Reshaping an antibody interface with yeast LST7

This site on LST7, a protein of Saccharomyces cerevisiae, posed a problem of mixed chemistry. Nonpolar side chains lay among acidic and basic ones, so a binder had to cover greasy surface without stripping water from charges that it left unpaired. All structures and effects on binding described here came from computation, not experiment.

Target sequence: MSSTVISLAHFCDKHGPRIISVTQSAEKGTLGEELLVPDYPTESYCESCLLQFPEESTRSMRCFIEDVPFITTQYSSIRYQLLNSIIKRAFSEETMIYDNMPFIFFDDLRGLNLVIGFKLYDENARGNERRYCFILTVDSRSHDDSMKMLSEHWNFIIGGFDKMIAYIKNIHKSEFLGKNKTVENNLETLNNNAFIGSYLRANKSKFGRNLVSLTDDKFLFVRIHKWNSFLLHTVMNENKLP

Starting antibody Fv: VH: QITLKESGPTLVKPTQTLTLTCTFSGFSLSTSGVAVSWIRQPPGKALEWLASIYWDDSKYNNPSLKSRLTVTKDTSKNQVVLTMTNMDPVDTATYYCARLEDYTYFDSWGQGTLVTVSS VL: DIQMTQSPSSLSTSVGDRVTITCRASQGISSALAWYQQKPGKAPKLLIYEASSLESGVASRFSGSGSGTDFTFTISSLQPEDVATYFCQQFYSYPRTFGQGTKLEIK

Co-folded model of the target and the binder:
Amino acid sequence: MSSTVISLAHFCDKHGPRIISVTQSAEKGTLGEELLVPDYPTESYCESCLLQFPEESTRSMRCFIEDVPFITTQYSSIRYQLLNSIIKRAFSEETMIYDNMPFIFFDDLRGLNLVIGFKLYDENARGNERRYCFILTVDSRSHDDSMKMLSEHWNFIIGGFDKMIAYIKNIHKSEFLGKNKTVENNLETLNNNAFIGSYLRANKSKFGRNLVSLTDDKFLFVRIHKWNSFLLHTVMNENKLP
Amino acid sequence: QITLKESGPTLVKPTQTLTLTCTFSGFSLSTSGVAVSWIRQPPGKALEWLASIYWDDSKYNNPSLKSRLTVTKDTSKNQVVLTMTNMDPVDTATYYCARLEDYTYFDSWGQGTLVTVSS
Amino acid sequence: DIQMTQSPSSLSTSVGDRVTITCRASQGISSALAWYQQKPGKAPKLLIYEASSLESGVASRFSGSGSGTDFTFTISSLQPEDVATYFCQQFYSYPRTFGQGTKLEIK
């Protein structure tokens, strides 16, 4: 069982802090099937909270890097309480700047955690923004070993999270500009702009949106899974990048 | 190197059941987002997707063929089997199996097998 | 079902000419579009994925563009070995659907 995981979390308008995805590794040479738990309670999650793979029939993703299985799910039965405690701490930090500034916290309860927060504009969200973070968690009883591992991979993990955040922000910006351009083109045919604007805002405020919808990238979580699996493999493996 | 090869009968009579086997190498259905799919092409006509089976045994069938299609896999043998019931002369086509990766497009194709349906 | 409409259905042009083929989806598919080449008697071969990305080992004269509903496939300078039928295919949702094909010939 790996002591290191990568999580993506957000602050839901309805539910508060929620894990969207957890990427974990299983033992080399196994299939990691104990981590493929597809039966989590999706009915208790709103749309903005859900991990969404293409074809909706699947609730997990697995890949293999050098015979090590890496699995992404929304829920970890083994670590559920720990991860919930971690995200509550992460989103309550007054010093978290949702603009690529990393921070760490450590305690005996939550282990060692590296957090990078970011925001996306969403007019359906309270305050017109949604808050997210990526979290590397080292759940090890060896305090010194956890700090050594983080210090050895600090720049690599921060750079890796920054690249994924930049990708998400760029495709979100492209989707946002595309929709605004369409709205601007339709304004010349409207007789009552205030009425139409009120109607559109009412409809949008009823729909929470996940990252797939915000980016119009049906494969976004496939990309996140593969990237997080690569990051974890590098951190856990002795063959680290320079 | 990824390879796929279709095998099965090349001549089937109307109303009979067609069974085709896709044998592949160079990849495994244990990888998430990977599927093996069946696509057919009537002579001189467009490609038509028939069915896909994924690593987790999730299955998708073309709704225009309703319950005529069954797709199964044997991961240990690197095989996927298509069964299509109640064959008709309009089902005469070249049948391909292909790999789909990451829930996306068909990146590797078998050479195809021509199946003729006639009395 | 998402229907894919290709234009033209056939095209005859000279070696060295620029070739343009279009594909229209009946609804928005973002960039979930692939282009295939199929030579007579052969299986299709993937050329372009995600609308504009060139598959490994494919010549740089092939390119793709577009998003949403309107997509374009281009051969910048036609070569004799490019004689084939070209298909677009959406992978946005099931059922996966193909365009009817564009048969490309050299004059």

H: and L: mark the antibody's heavy and light chains, each numbered sequentially, and residues without a prefix belong to the target. Initially, CDR-H1 hydrogen-bonded to a strand at R62, CDR-H2 met the loop carrying E55 and S57, and CDR-H3 reached helix residues V222 and K226. The light chain contacted K218, F219, R223 and E55.

The first variant combined H:S52L and H:N61Y, at CDR-H2 positions without lasting target contact, with L:A32Y in CDR-L1, where alanine grazed F219. Grafting these onto the starting design probably loosened its predicted grip. The complex could not be modelled reliably, leaving the cause unclear, and the starting design remained the running best.

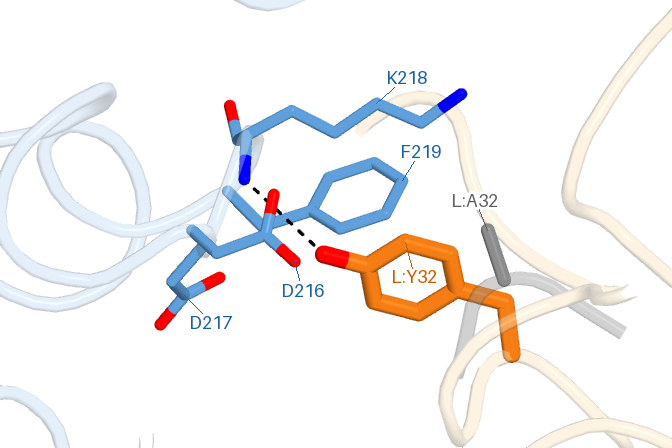
L:A32Y is shown with target D216, D217, K218 and F219, with the old side chain gray, the new one orange and target residues blue. The close-ups each come from a single predicted structure, whose polar contacts are dashed; the discussion ignores those that don't recur across predictions.

The next variant joined L:A32Y to H:A35R and H:D56S. H:A35 in CDR-H1 had no regular partner, while H:D56 in CDR-H2 brushed T58. By the model's reckoning, this was a weaker binder than the running best. No dependable pose emerged, and no single substitution could be blamed.

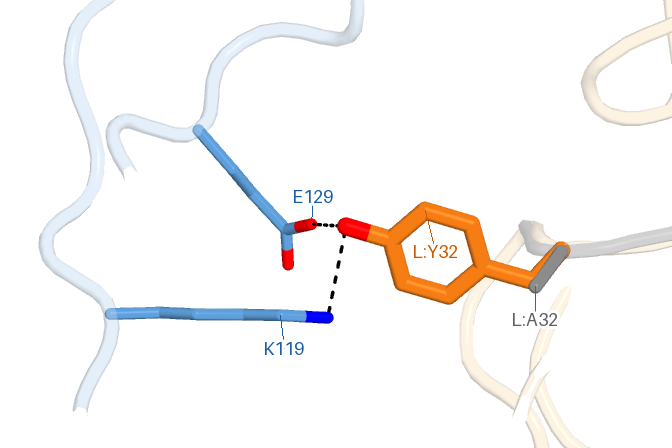
L:A32Y is shown with target K119 and E129, the earlier binder superimposed on the variant's pose.

Another variant carried H:Y54K, H:D56N, L:F91I and L:R96F. The original heavy-chain residues lightly touched E55 and T58, respectively; in CDR-L3, L:F91 rested on F219 and L:R96 formed a salt bridge with E55. When these substitutions were introduced, predicted binding declined. The pose was uncertain, but losing an aromatic contact and a charge pair was a plausible cause.

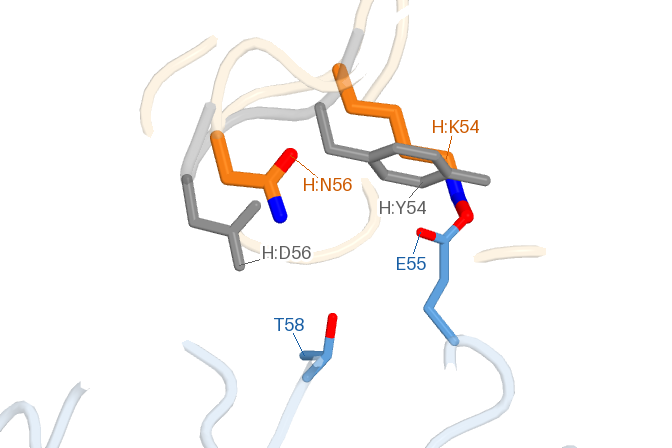
H:Y54K and H:D56N are shown with target E55 and T58.

H:S30T, H:A35S, H:D57R and L:A32Y came next. In CDR-H1, H:S30 lay against F64 and hydrogen-bonded through its backbone to R62. H:A35 and H:D57 lacked steady contacts, and L:A32 just reached F219. Grafting this set onto the running best greatly improved its predicted grip, and all four were carried forward. H:T30 kept serine's contacts and added L31, while L:Y32 packed against F219 and hydrogen-bonded to the K218 backbone. The other two stayed off the target. Threonine's methyl and tyrosine's ring plausibly covered more nonpolar surface, although neither was tested alone and L:A32Y had also appeared in two rejected variants.

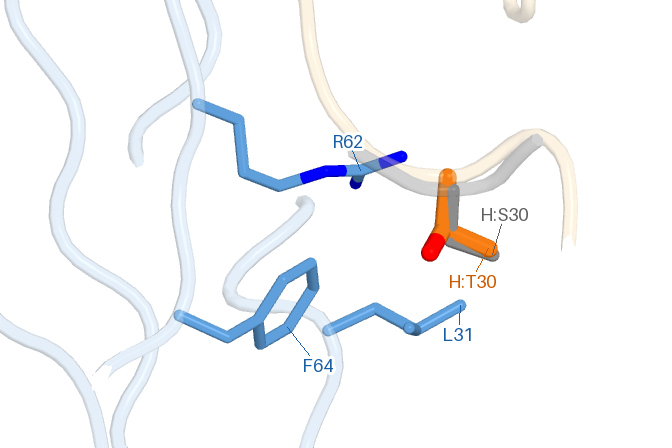
H:S30T is shown with target L31, R62 and F64.

H:D56E alone then lengthened the acidic side chain that skimmed T58. The model rated this variant a far weaker binder than the running best. It yielded no trustworthy pose, so contacts could not explain why one extra methylene cost so much.

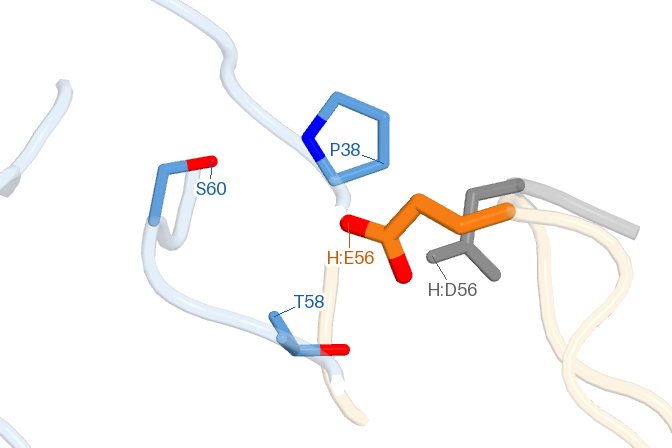
H:D56E is shown with target P38, T58 and S60.

H:D56E was then paired with H:T30R, replacing the threonine that contacted L31, R62 and F64. With both introduced, predicted binding held roughly steady, and the pair was not kept. H:R30 retained R62 and F64 but lost L31, and H:E56 had no stable partner. Elsewhere, L:Y32 gained a hydrogen bond to the D216 backbone and L:Y94 lost its packing against E55. Arginine may have offset the glutamate, or the glutamate's cost may have depended on its surroundings.

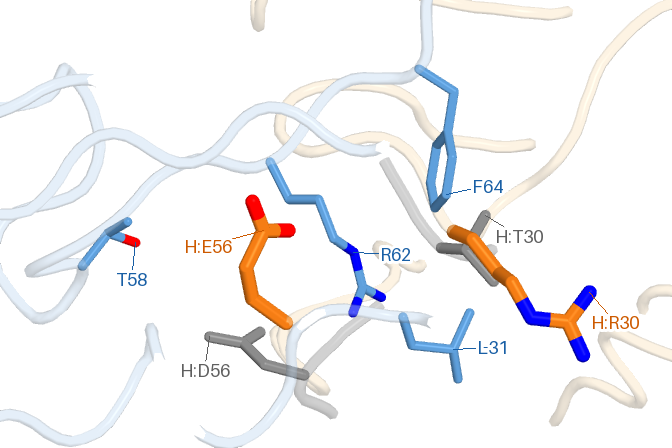
H:T30R and H:D56E are shown with target L31, T58, R62 and F64.

L:S30N changed a CDR-L1 serine that had no consistent target contact. Grafting it onto the running best probably loosened the modelled grip, and it was set aside. The asparagine nevertheless hydrogen-bonded to D216. A new hydrogen bond need not help, because both partners give up bonds to water to form it.

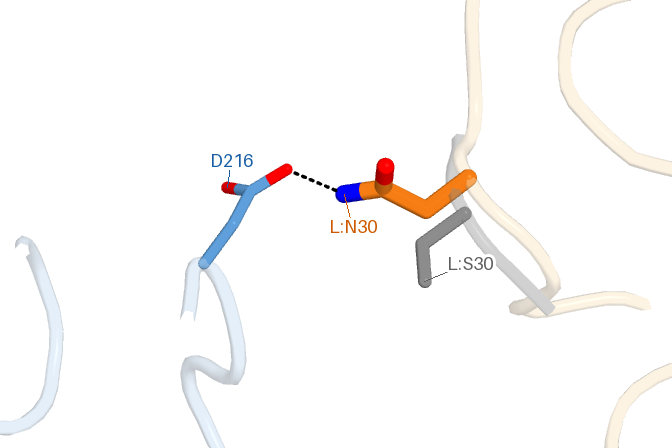
L:S30N is shown with target D216.

H:T30R returned alongside H:S58K, replacing the threonine beside L31 and F64 and a CDR-H2 serine that by then only grazed S57. By the model's reckoning, this was a stronger binder, and it became the running best. H:R30 again held R62 and F64, while H:K58 lay against S57. Lysine's reach and its positive charge near the loop bearing E55 may have helped, but its share was not isolated.

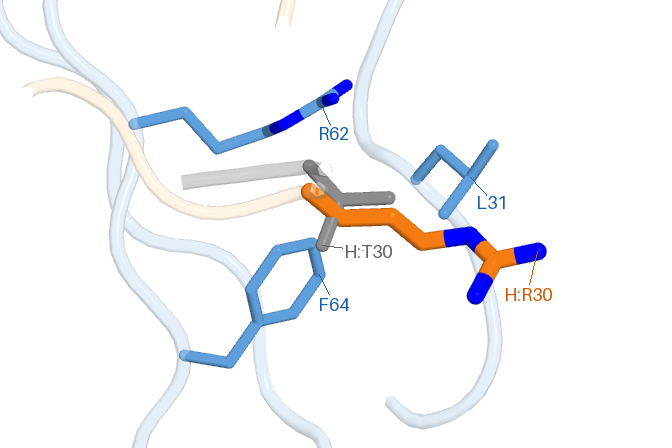
H:T30R is shown with target L31, R62 and F64.

A broader variant combined H:D56E, H:K59T, H:E101Q, L:S30N and L:E55Q. H:E101 in CDR-H3 formed a salt bridge with K226, and L:S30 brushed D216; the others, in CDR-H2 and CDR-L2, had no sustained contacts. When all five were introduced, predicted binding improved, giving a new running best. L:N30 hydrogen-bonded to the side chain and backbone of D216, H:Q101 scarcely reached K226, and the rest stayed unengaged. The D216 bonds may have outweighed the lost salt bridge. Both L:S30N and H:D56E had been rejected alone, suggesting that context mattered.

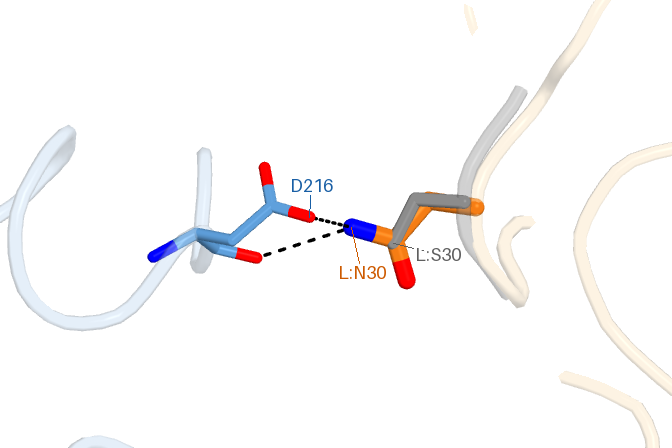
L:S30N is shown with target D216.

H:R57D and H:S108Y altered CDR-H2 and CDR-H3 residues without steady partners. Grafting them onto the running best left its predicted grip about unchanged, and neither was adopted. Neither new residue engaged the target, although contacts around E55 rearranged and H:Y103 lost M61. The tolerated charge reversal suggested that H:R57 was not essential.

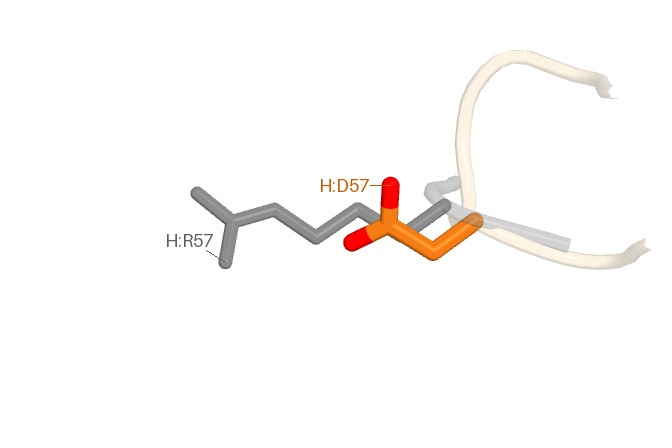
H:R57D is shown, with no target residue near enough to draw.

H:T59K and L:Q55E restored starting residues at two positions outside the contact surface. The model judged this variant about as good a binder as the running best, which was retained. The restored residues also made no lasting contacts. This reversal pointed to H:D56E, H:E101Q, L:S30N or their combination as the source of the earlier gain.

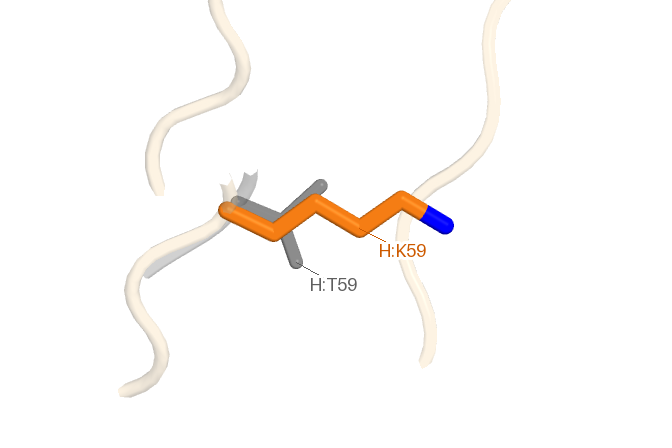
H:T59K is shown, with no target residue near enough to draw.

H:T31E replaced a CDR-H1 threonine resting on C63 and came with H:S108Y, away from the contacts. When the pair was introduced, predicted binding declined. H:E31 touched C63 and F64, and H:Y54 gained contacts with E55, but L:N30 lost its bond to the D216 side chain and H:D102 its packing against K226. Since H:S108Y had appeared in a neutral variant, glutamate was the likelier cause, perhaps because it placed a charge against nonpolar strand residues.

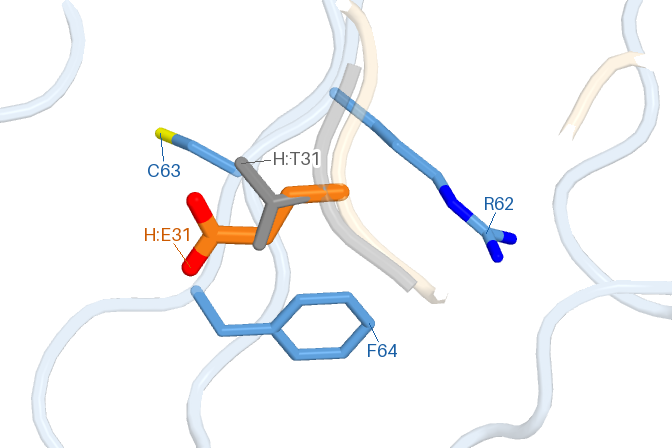
H:T31E is shown with target R62, C63 and F64.

H:Q101W replaced the glutamine that skimmed K226, accompanied by H:R57D at a noncontacting position. Grafting these onto the running best greatly loosened its predicted grip. Tryptophan still hardly reached K226; H:Y103 gained contact with F219, but H:D102 stopped packing against K226. Because H:R57D had been tolerated earlier, the bulky indole was the likelier culprit, possibly by disturbing CDR-H3.

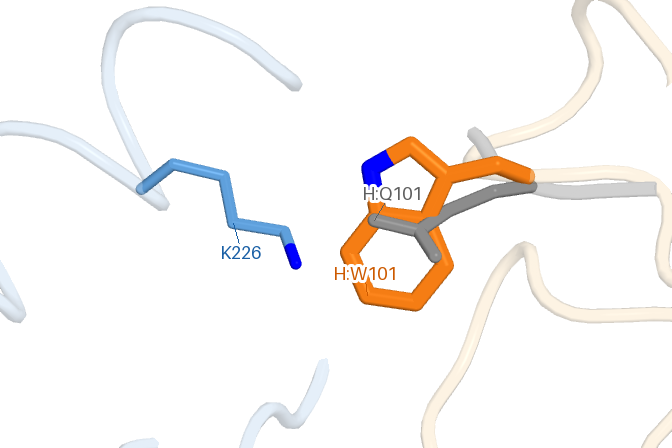
H:Q101W is shown with target K226.

H:T104Q changed a CDR-H3 threonine lying against F219. When it was introduced, predicted binding held about steady, and it was not kept. Glutamine also lay against F219, suggesting that either side chain could serve. H:Y103 traded M61 for F219, and H:S32 lost its packing against R62.

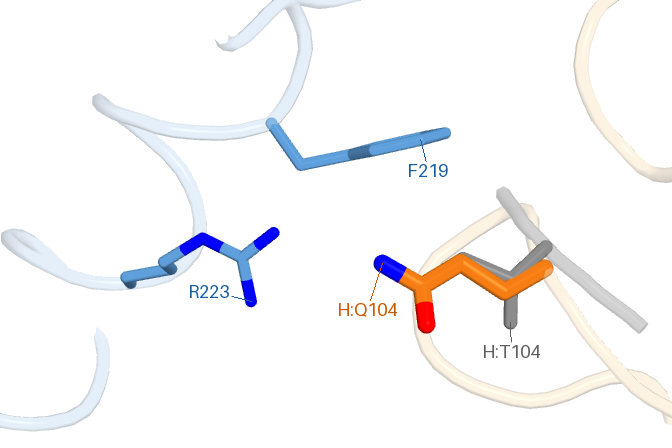
H:T104Q is shown with target F219 and R223.

The best design overall was the ninth variant, predicted to bind far better than the start, with a confidently modelled interface. It carried H:S30R, H:A35S, H:D56E, H:D57R, H:S58K, H:K59T, H:E101Q, L:S30N, L:A32Y and L:E55Q.

Final sequence: VH: QITLKESGPTLVKPTQTLTLTCTFSGFSLRTSGVSVSWIRQPPGKALEWLASIYWERKTYNNPSLKSRLTVTKDTSKNQVVLTMTNMDPVDTATYYCARLQDYTYFDSWGQGTLVTVSS VL: DIQMTQSPSSLSTSVGDRVTITCRASQGINSYLAWYQQKPGKAPKLLIYEASSLQSGVASRFSGSGSGTDFTFTISSLQPEDVATYFCQQFYSYPRTFGQGTKLEIK

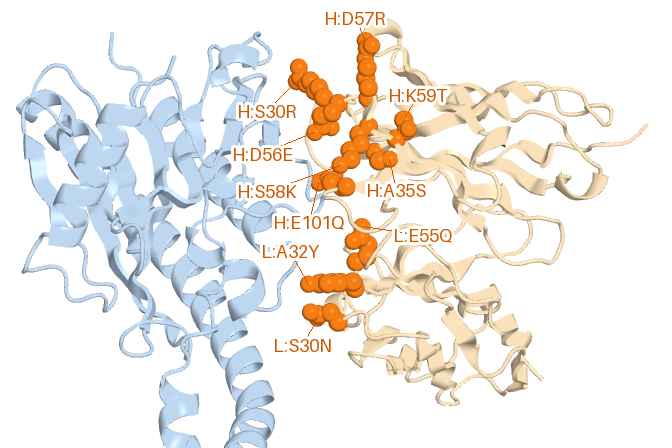
The final complex is shown with the target pale blue, the binder pale orange and side chains that differ from the start as orange spheres.

Along the target's strand, the predictions favored backbone hydrogen bonds from H:R30 and H:S32 to R62, an uncharged H:T31 against C63, and aromatic H:W55 against L36 and R62. Around F219 they favored the rings of L:Y32 and L:F91, with threonine or glutamine at H:104, while H:Y103 spanned P54, E55, M61 and V222. Target charges were best met by complementary partners: H:R30 for D67, H:K58 for E55, H:D102 for K226, L:E50 for R223, and the amide of L:N30 for D216. Several of these positions were never varied, so their importance was inferred from structure alone. The predictions argued against an acid at H:31, great bulk at H:101 and, less certainly, replacing L:F91 and L:R96. They accepted H:E56 and L:N30 only alongside other substitutions.